# Mutating a minibinder against ribulose-6-phosphate epimerase

The target is a bacterial ribulose-6-phosphate epimerase.

Target sequence: MANFIIELSIHAEVLNGLAFRLIDKIHDAGLKAGVVLNPETPVSTIFPYIDLLDKVTIMTVDPGFAGQRFLESTLYKIQELRQLRVQNGYHYIIEMDGSSSRKTFKQIDVAGPDIYVIGRSGLFGLDDDIAKAWDICSRDYEEMTGKTMPIK

Starting binder: MSDLEGLSAAFLFPGGFVVEFSPGASIEAALRFLERVGKYESLSRLIEALEALEEELPEEEINERVRITFYLLPDEDEE

Predicted complex (target, then binder):
């Protein structure tokens, strides 16, 4: 049986005035804690508690509509988070979520997140057979980035 | 396959597999996942955390703004 690490991420936009206590509650339960930044929310919003975070997620599309237009401007937040992590010794991992697919893999790879979230449009909707869908996705990733998919 | 509604796959570099449940109806799916794999301590901790968040956030906000991620990691070294 494989071990699990469980993480809860909360949209930063609802943490107004609650961040320290909610992060503490998550950590007190033995879980990892993260935040999600909507496209219009700057990285500076999380500066007061950024050293407590285990993950930061950058939405690259409007979260209300899956498969919406990829918002290229959000990629700069990933680069900013990478620089801040190196400069300050923070420990968060960086995730991106939104329209990960063949068309966007290269841009995302240049920005350099640690985790790509791939949903129905980029993986599960490519084929009813998950193994075939994964093969297609893996080929697309390798062709567009020149890198090998890290799992399977 | 209906149990996978709201599920996202993610890749952790340099390795590891990530299972992620997006906000919305997927909290129950995440709870059922832990129950099916028999990780009852993890299930109890997740419920405790969600209940603690509910002290500060309405249930509707938790359902719409909280994301649950499982990092599935190998638990032993093989020779």
């Amino acid at each position: 049986m494989a071990n699990f690490i469980i993480e809860l991420s909360i949209h930063a936009e609802v943490l107004n005035g609650l961040a320290f206590r909610l992060i503490d509650k998550i950590h007190d339960a033995g879980l990892k804690a993260g935040v999600v930044l909507n496209p219009e929310t700057p990285v500076s919003t999380i500066f007061p508690y950024i050293d407590l975070l285990d993950k930061v997620t950058i939405m690259t599309v409007d979260p209300g509509f899956a498969g919406q237009r990829f918002l290229e401007s959000t990629l700069y937040k990933i680069q900013e988070l990478r620089q801040l992590r190196v400069q300050n010794g923070y420990h968060y991992i960086i995730e991106m979520d939104g329209s990960s697919s063949r068309k966007t893999f290269k841009q995302i790879d240049v920005a350099g997140p640690d985790i790509y979230v791939i949903g129905r449009s980029g993986l599960f909707g490519l084929d009813d057979d998950i193994a075939k869908a994964w093969d297609i996705c893996s080929r697309d990733y390798e062709e567009m980035t020149g890198k090998t998919m890290p799992i399977k | 396959m209906s149990d996978l509604e709201g599920l996202s796959a993610a890749f952790l570099f340099p390795g590891g597999f990530v299972v992620e449940f997006s906000p919305g109806a997927s909290i129950e799916a995440a709870l059922r996942f832990l129950e099916r794999v028999g990780k009852y301590e993890s299930l109890s901790r997740l419920i405790e955390a969600l209940e603690a968040l509910e002290e500060e956030l309405p249930e509707e906000e938790i359902n719409e703004r909280v994301r649950i991620t499982f990092y599935l990691l190998p638990d032993e070294d093989e020779e």

Every structure and outcome here is a computer prediction, and none has been confirmed by experiment.

## Trial 1: L46E

The predicted effect of L46E on binding is strongly negative. L46, in the binder's second helix, rests against target L8, and with glutamate there the model finds no reliable complex. The likely cause is a charge pushed onto a greasy surface with nothing to pair with. The starting design remains the current lead.

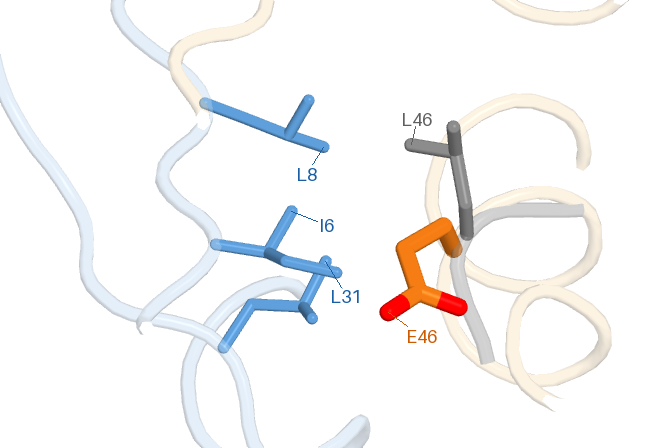
L46E near target I6, L8 and L31, with the old side chain in gray, the new one in orange and the target's residues in blue. Each close-up shows one of several predicted models, with close polar atoms joined by dashes; a bond that most other predictions lack is treated as absent in the text.

## Trial 2: P14D and R65P

P14D with R65P on the target: probably a severe impairment, so both are dropped. The binder's loop residue P14 only grazes target P150, but R65, in the third helix, lies against target H11 and V14 and hydrogen-bonds to H11 backbone to backbone. The variant has no convincing docked position. Proline lacks a backbone NH and strains helices, making R65P a suspect, though P14D may contribute.

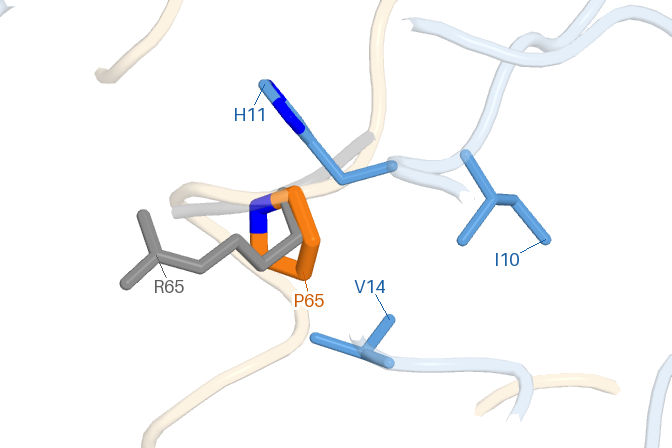
R65P beside target I10, H11 and V14.

## Trial 3: L73Y

The computed verdict on L73Y is essentially unchanged binding. In the loop after the binder's third strand, either residue touches target I5 and makes a backbone hydrogen bond to target N3. Binder L46 also picks up target I6, but the larger ring brings no evident benefit and is not kept.

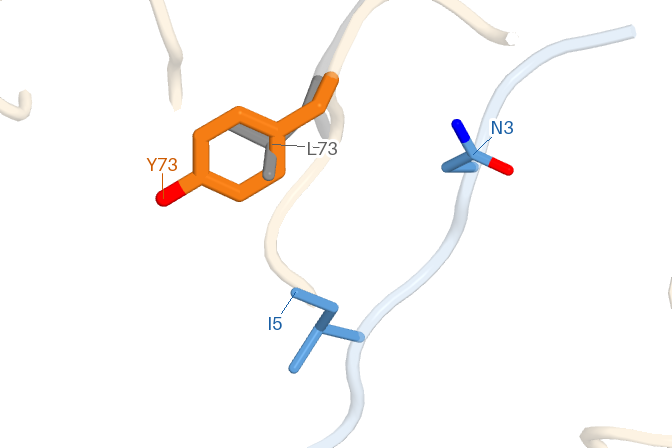
L73Y beside target N3 and I5.

## Trial 4: R45Q

For the binder in complex with the target, R45Q is predicted to be affinity-neutral. R45, in the second helix, skims target A29, G30 and L31, while glutamine settles against L31. The arginine has no salt bridge to the target to lose, which may explain the tolerance. The lead is unchanged.

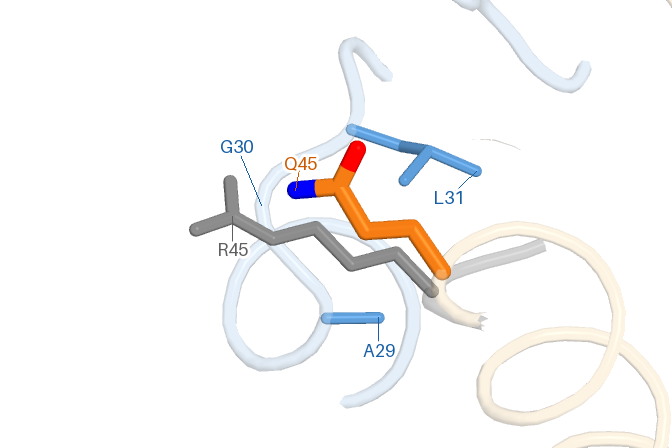
R45Q near target A29, G30 and L31.

## Trial 5: L12I and L46E

When it comes to L12I with L46E, predicted binding gets far worse, and neither is kept. The lead's first-strand L12 contacts target I115 and its L46 contacts target L8, but the variant cannot be placed with confidence. L46E does that by itself, so we learn little about isoleucine at position 12.

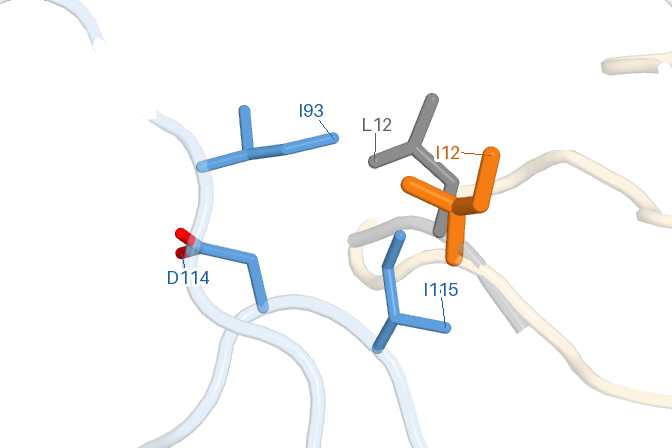
L12I near target I93, D114 and I115.

## Trial 6: A9I, K39Q and T69P

The modelled effect of A9I, K39Q and T69P is negative, and the lead stands. On the binder's first strand, I9 keeps alanine's contacts with target I118 and F124. In a loop, Q39 still touches target F4 but gives up lysine's hydrogen bond to the target's A2 backbone.

On the third strand, P69 loses threonine's backbone pairing with target E7 and its side-chain hydrogen bonds to target E7 and K55. Binder L73 also loses its backbone bond to target N3. Proline interrupting the paired strands is a plausible cause, though it is not tested alone.

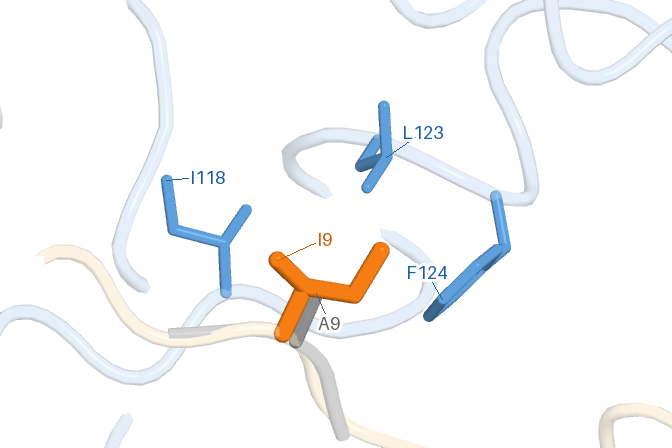
A9I near target I118, L123 and F124.

## Trial 7: L53T

L53T on the target: probable impairment, so leucine stays. From the binder's second helix, L53 fills a hydrophobic patch formed by target I10, L22 and I26. The shorter, more polar threonine hardly reaches I10 and L22, and the binder's contacts around target L8 reshuffle. The patch appears to need leucine's nonpolar bulk.

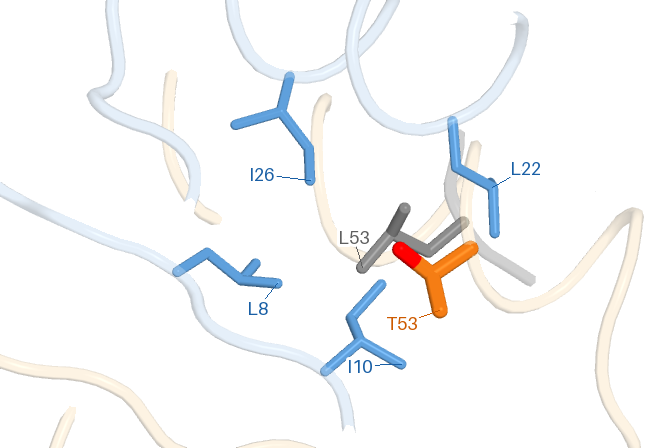
L53T among target L8, I10, L22 and I26.

## Trial 8: E56Q and Y71L

The verdict on E56Q with Y71L is little change in predicted binding, and neither is adopted. In the binder's second helix, Q56 turns a salt bridge with target R21 into a hydrogen bond and leaves target K25. On the third strand, L71 keeps tyrosine's contacts with target I5 and I93 but not E7. Salt bridges from binder E20 to target K55 and binder E55 to target K25 also vanish. The contacts do not explain why these losses cost so little.

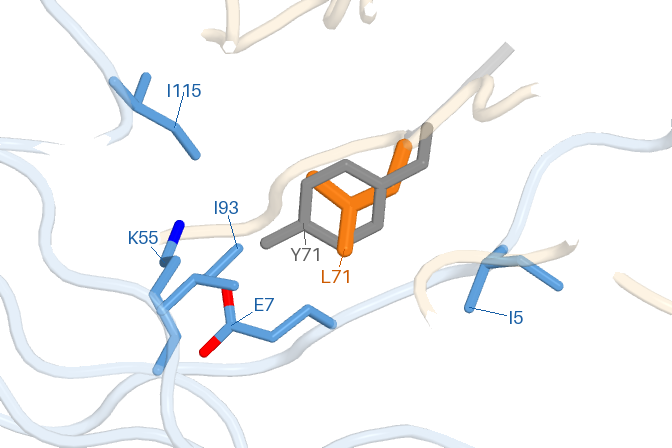
Y71L near target I5, E7, K55, I93 and I115.

## Trial 9: A9V, F17L and E56D

For the binder in complex with the target, A9V, F17L and E56D together are predicted to enhance affinity. First-strand V9 adds target L123 to alanine's contact with F124, and second-strand L17 touches target I151 as phenylalanine did. D56 forms salt bridges with both target R21 and K25, where glutamate bridges only R21. Binder S42 and L46 also gain contact with target I6.

Extra nonpolar contact and better charge pairing could both help, but the credit cannot be divided. This variant becomes the current lead.

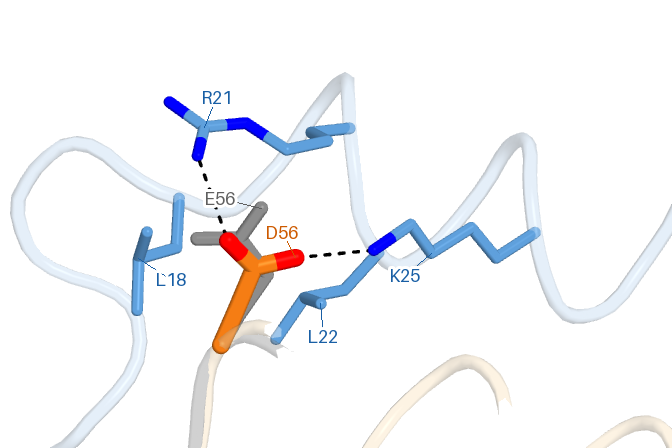
E56D beside target L18, R21, L22 and K25.

## Trial 10: S42V and D56E

With S42V and D56E, predicted binding gets worse, so the lead holds. V42, in the binder's second helix, meets target F4 and I6 just as serine does. E56 keeps the salt bridge to target R21 but not K25, and binder A52 loses a backbone hydrogen bond to K25. Aspartate's shorter reach may suit this basic pair better, although S42V could share the blame.

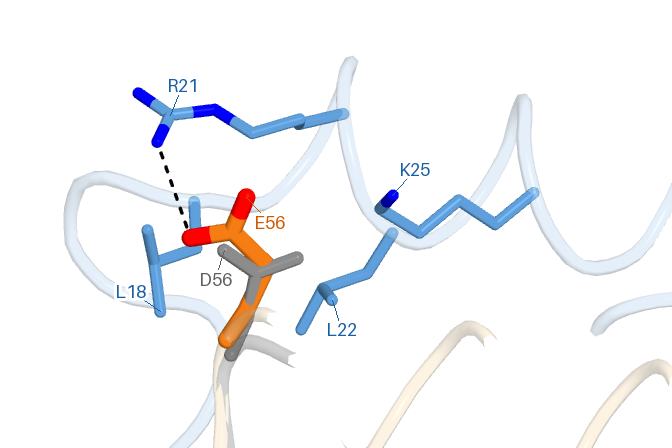
D56E beside target L18, R21, L22 and K25.

## Trial 11: E78Q

The expected effect of E78Q on binding is neutral. Neither residue makes lasting contact with the target from the binder's tail, so removing this charge probably matters little. Binder L17 slips off target I151 at no apparent cost. The lead keeps E78.

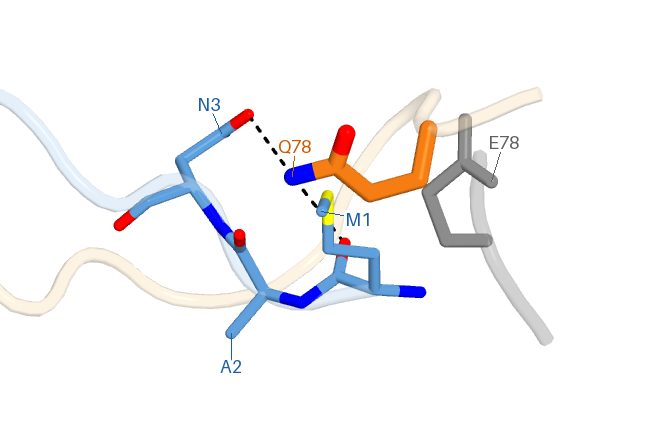
E78Q with target M1, A2 and N3, the old binder superimposed on the new pose.

## Trial 12: E55W and D56Q

E55W with D56Q on the target: probable impairment, and both are discarded. In the lead, these second-helix acids each form a salt bridge with target K25. W55 finds no stable partner, while Q56 keeps only a hydrogen bond to target R21 and packing against R21 and L22. Leaving K25 unpaired may hurt, but trial 8 tolerates that, so other lost contacts, such as binder F11 with target M149, may matter too.

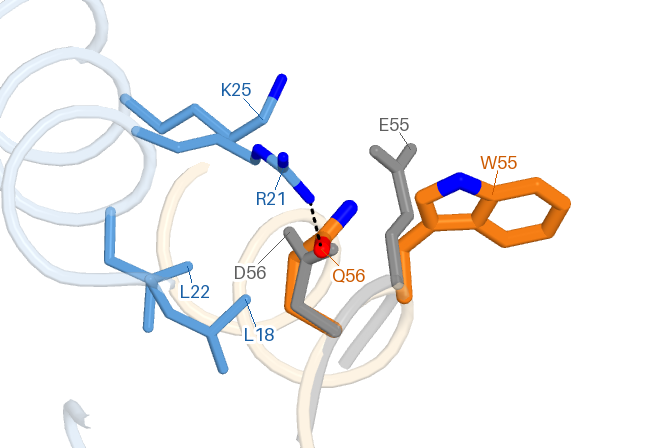
D56Q and E55W near target L18, R21, L22 and K25.

## Trial 13: L50V, D56A and V66E

The predicted verdict on L50V, D56A and V66E is sharply reduced binding, and none is kept. No trustworthy complex emerges. In the lead, second-helix L50 and third-strand V66 both brush target L8. V66E puts a charge near that nonpolar residue, L50V trims the packing, and alanine cannot replace D56's salt bridges to target R21 and K25. Any of these could contribute.

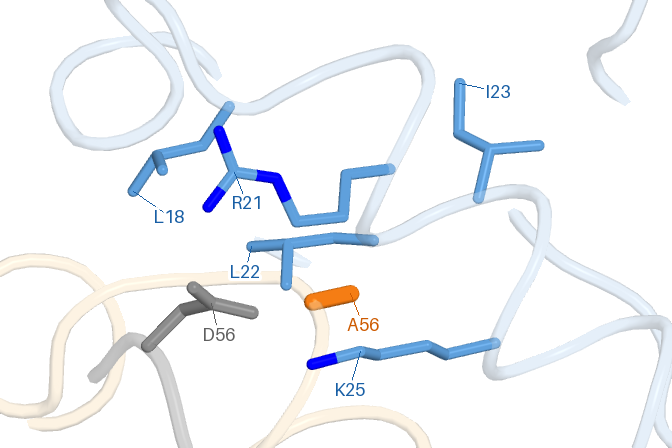
D56A near target L18, R21, L22 and K25, with the variant superimposed on the earlier design's pose.

## Trial 14: R45Y, A52F and E61Q

For the binder in complex with the target, R45Y, A52F and E61Q are predicted to reduce affinity, so the lead stays. Second-helix Y45 remains at the fringe of target A29 and L31, as does third-helix Q61 at target V14. F52 keeps alanine's contacts with target K25 and adds A29, but binder S42 loses target F4 and I6. Bulkier side chains may be nudging the second helix out of place.

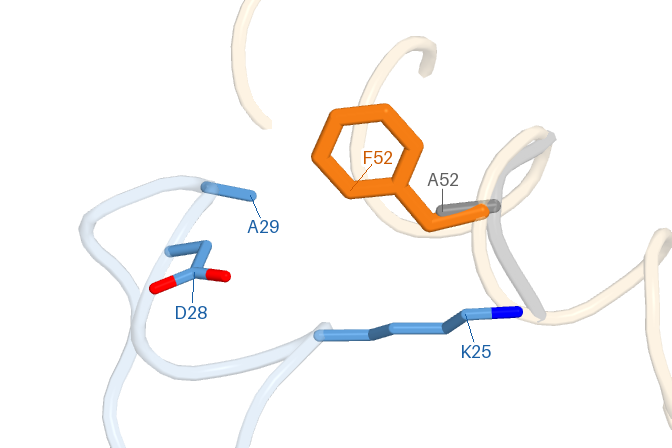
A52F near target K25, D28 and A29.

## Trial 15: S22L, L57E and Y71F

When it comes to S22L, L57E and Y71F, modelled binding gets much worse, and all are dropped. Binder loop position 22 hardly meets target D97 either way, and F71 keeps tyrosine's contacts while adding target I115. In the loop after the second helix, however, E57 largely loses leucine's contact with target L22, and binder L53 loses target I10. A charge beside this hydrophobic patch is the likeliest, though unproven, cause.

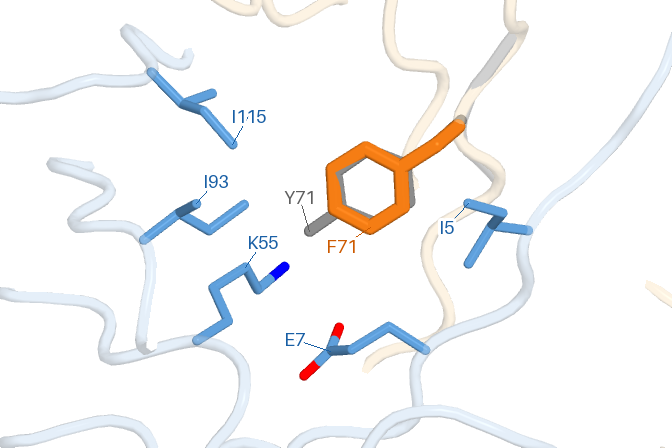
Y71F near target I5, E7, K55, I93 and I115.

## Trial 16: T69S

The predicted effect of T69S on binding is positive, making this variant the current lead. Serine preserves the third strand's backbone pairing with target E7 and the hydrogen bonds to target E7 and K55, shedding only some packing against E7. Losing a methyl group may let the hydroxyl sit more comfortably between these charges, though no new contact explains the gain.

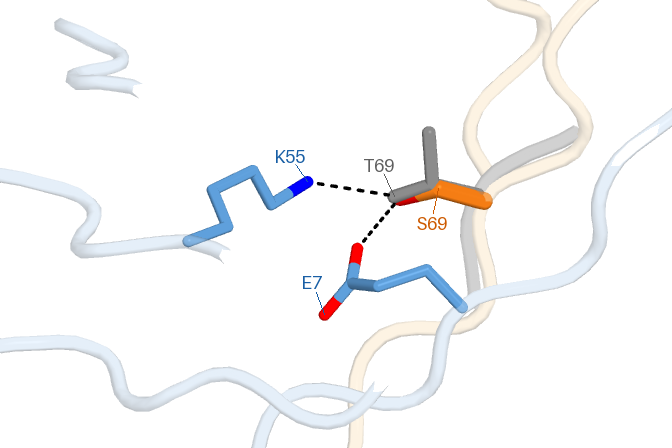
T69S beside target E7 and K55.

## Trial 17: S8Y, F11L and A49Q

S8Y, F11L and A49Q on the target: probably a major impairment, with no dependable complex and no change of lead. F11, on the binder's first strand, nestles among target Y116, I118, Y141, M149, P150 and I151, a space leucine may underfill. Its strand neighbor S8 lightly touches target V117, I118 and F124, and second-helix A49 sits near target L8, A29 and L31. Enlarging either could cause crowding, so F11L cannot be singled out.

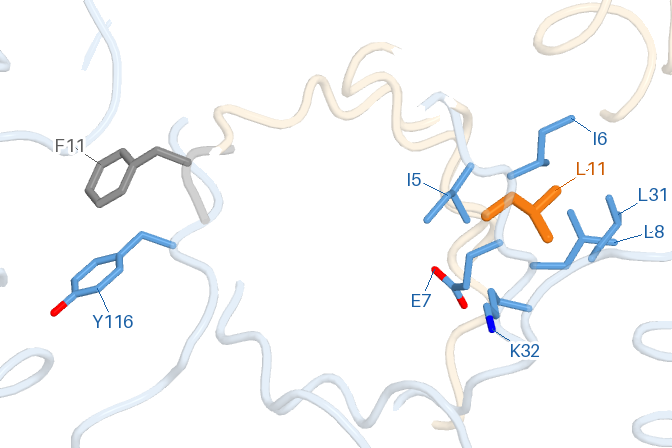
F11L with target residues including I5, L31 and Y116, the variant superimposed on the earlier design's pose.

## Trial 18: L17I, F70Y and D75F

The computed verdict on L17I, F70Y and D75F is reduced binding, so none is retained. I17 sits more firmly on target I151, and third-strand Y70 keeps phenylalanine's contacts with target F4 and I6. In the binder's tail, D75 skims target M1, A2 and N3, whereas F75 skims only M1. A hydroxyl in a nonpolar spot or an exposed ring could be costly, but the contacts offer no clear answer.

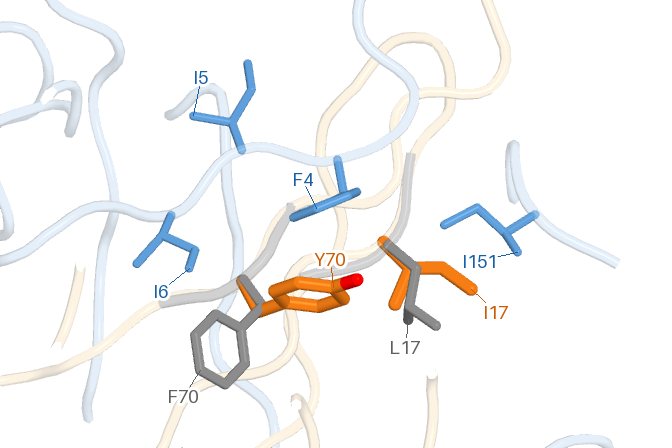
F70Y and L17I with target F4, I5, I6 and I151.

## Trial 19: A10G and L72F

For the binder in complex with the target, A10G with L72F is predicted to enhance affinity, and both are kept. First-strand G10 gives up most of alanine's contact with target V117, while third-strand F72 takes over leucine's place against target F4. Binder V18 and E20 now reach target I115 and V117 respectively, and E20 no longer sits near the like-charged target D97. Glycine may make room for a closer fit and the ring may suit F4, but their effects are not separated.

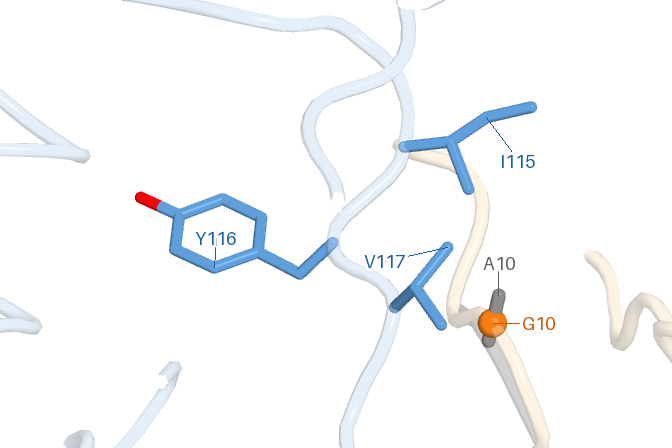
A10G beside target I115, Y116 and V117.

## What this target wants

The best design comes from trial 19 and carries A9V, A10G, F17L, E56D, T69S and L72F. Its complex is confidently modelled, and its predicted binding is far better than the starting binder's.

Final binder: MSDLEGLSVGFLFPGGLVVEFSPGASIEAALRFLERVGKYESLSRLIEALEALEEDLPEEEINERVRISFYFLPDEDEE

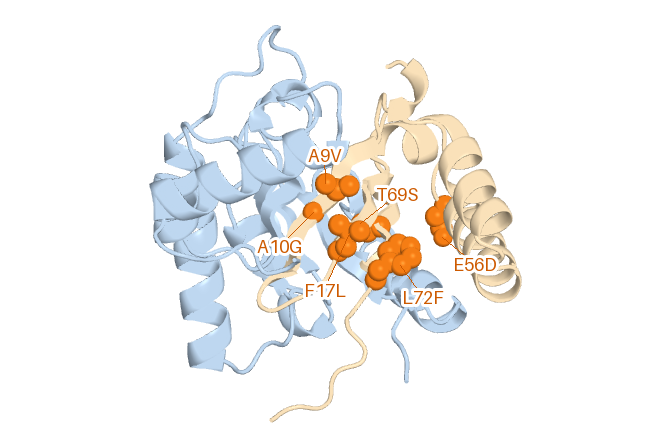
The final complex, with the target in pale blue, the binder in pale orange and side chains that differ from the start as orange spheres.

The predictions favor a binder that pairs backbone to backbone with two stretches of the target. Binder positions 9, 11 and 13 run along target D114 to I118, and positions 65 to 73 run along target N3 to H11. Both variants with a new proline in that second stretch fare worse.

They also favor nonpolar side chains around those strands: binder L46 against target I6 and L8, L53 and L57 at the patch around target L22, and F70 and F72 against target F4. Binder F11 and F13 supply aromatic bulk near target P150. The clearest things to avoid are glutamate at 46 and threonine at 53, each tested alone. Acids at 57 and 66 are also suspect.

Polar groups do best where they have partners, with serine at binder position 69 meeting target E7 and K55, and aspartate at 56 meeting target R21 and K25. Valine at 9 and glycine at 10 look useful, though only tested in combinations. Substitutions at binder positions 45, 73 and 78 leave predicted binding about the same when made alone, so the modelled gains are more likely to lie in the fit along the strands and second helix.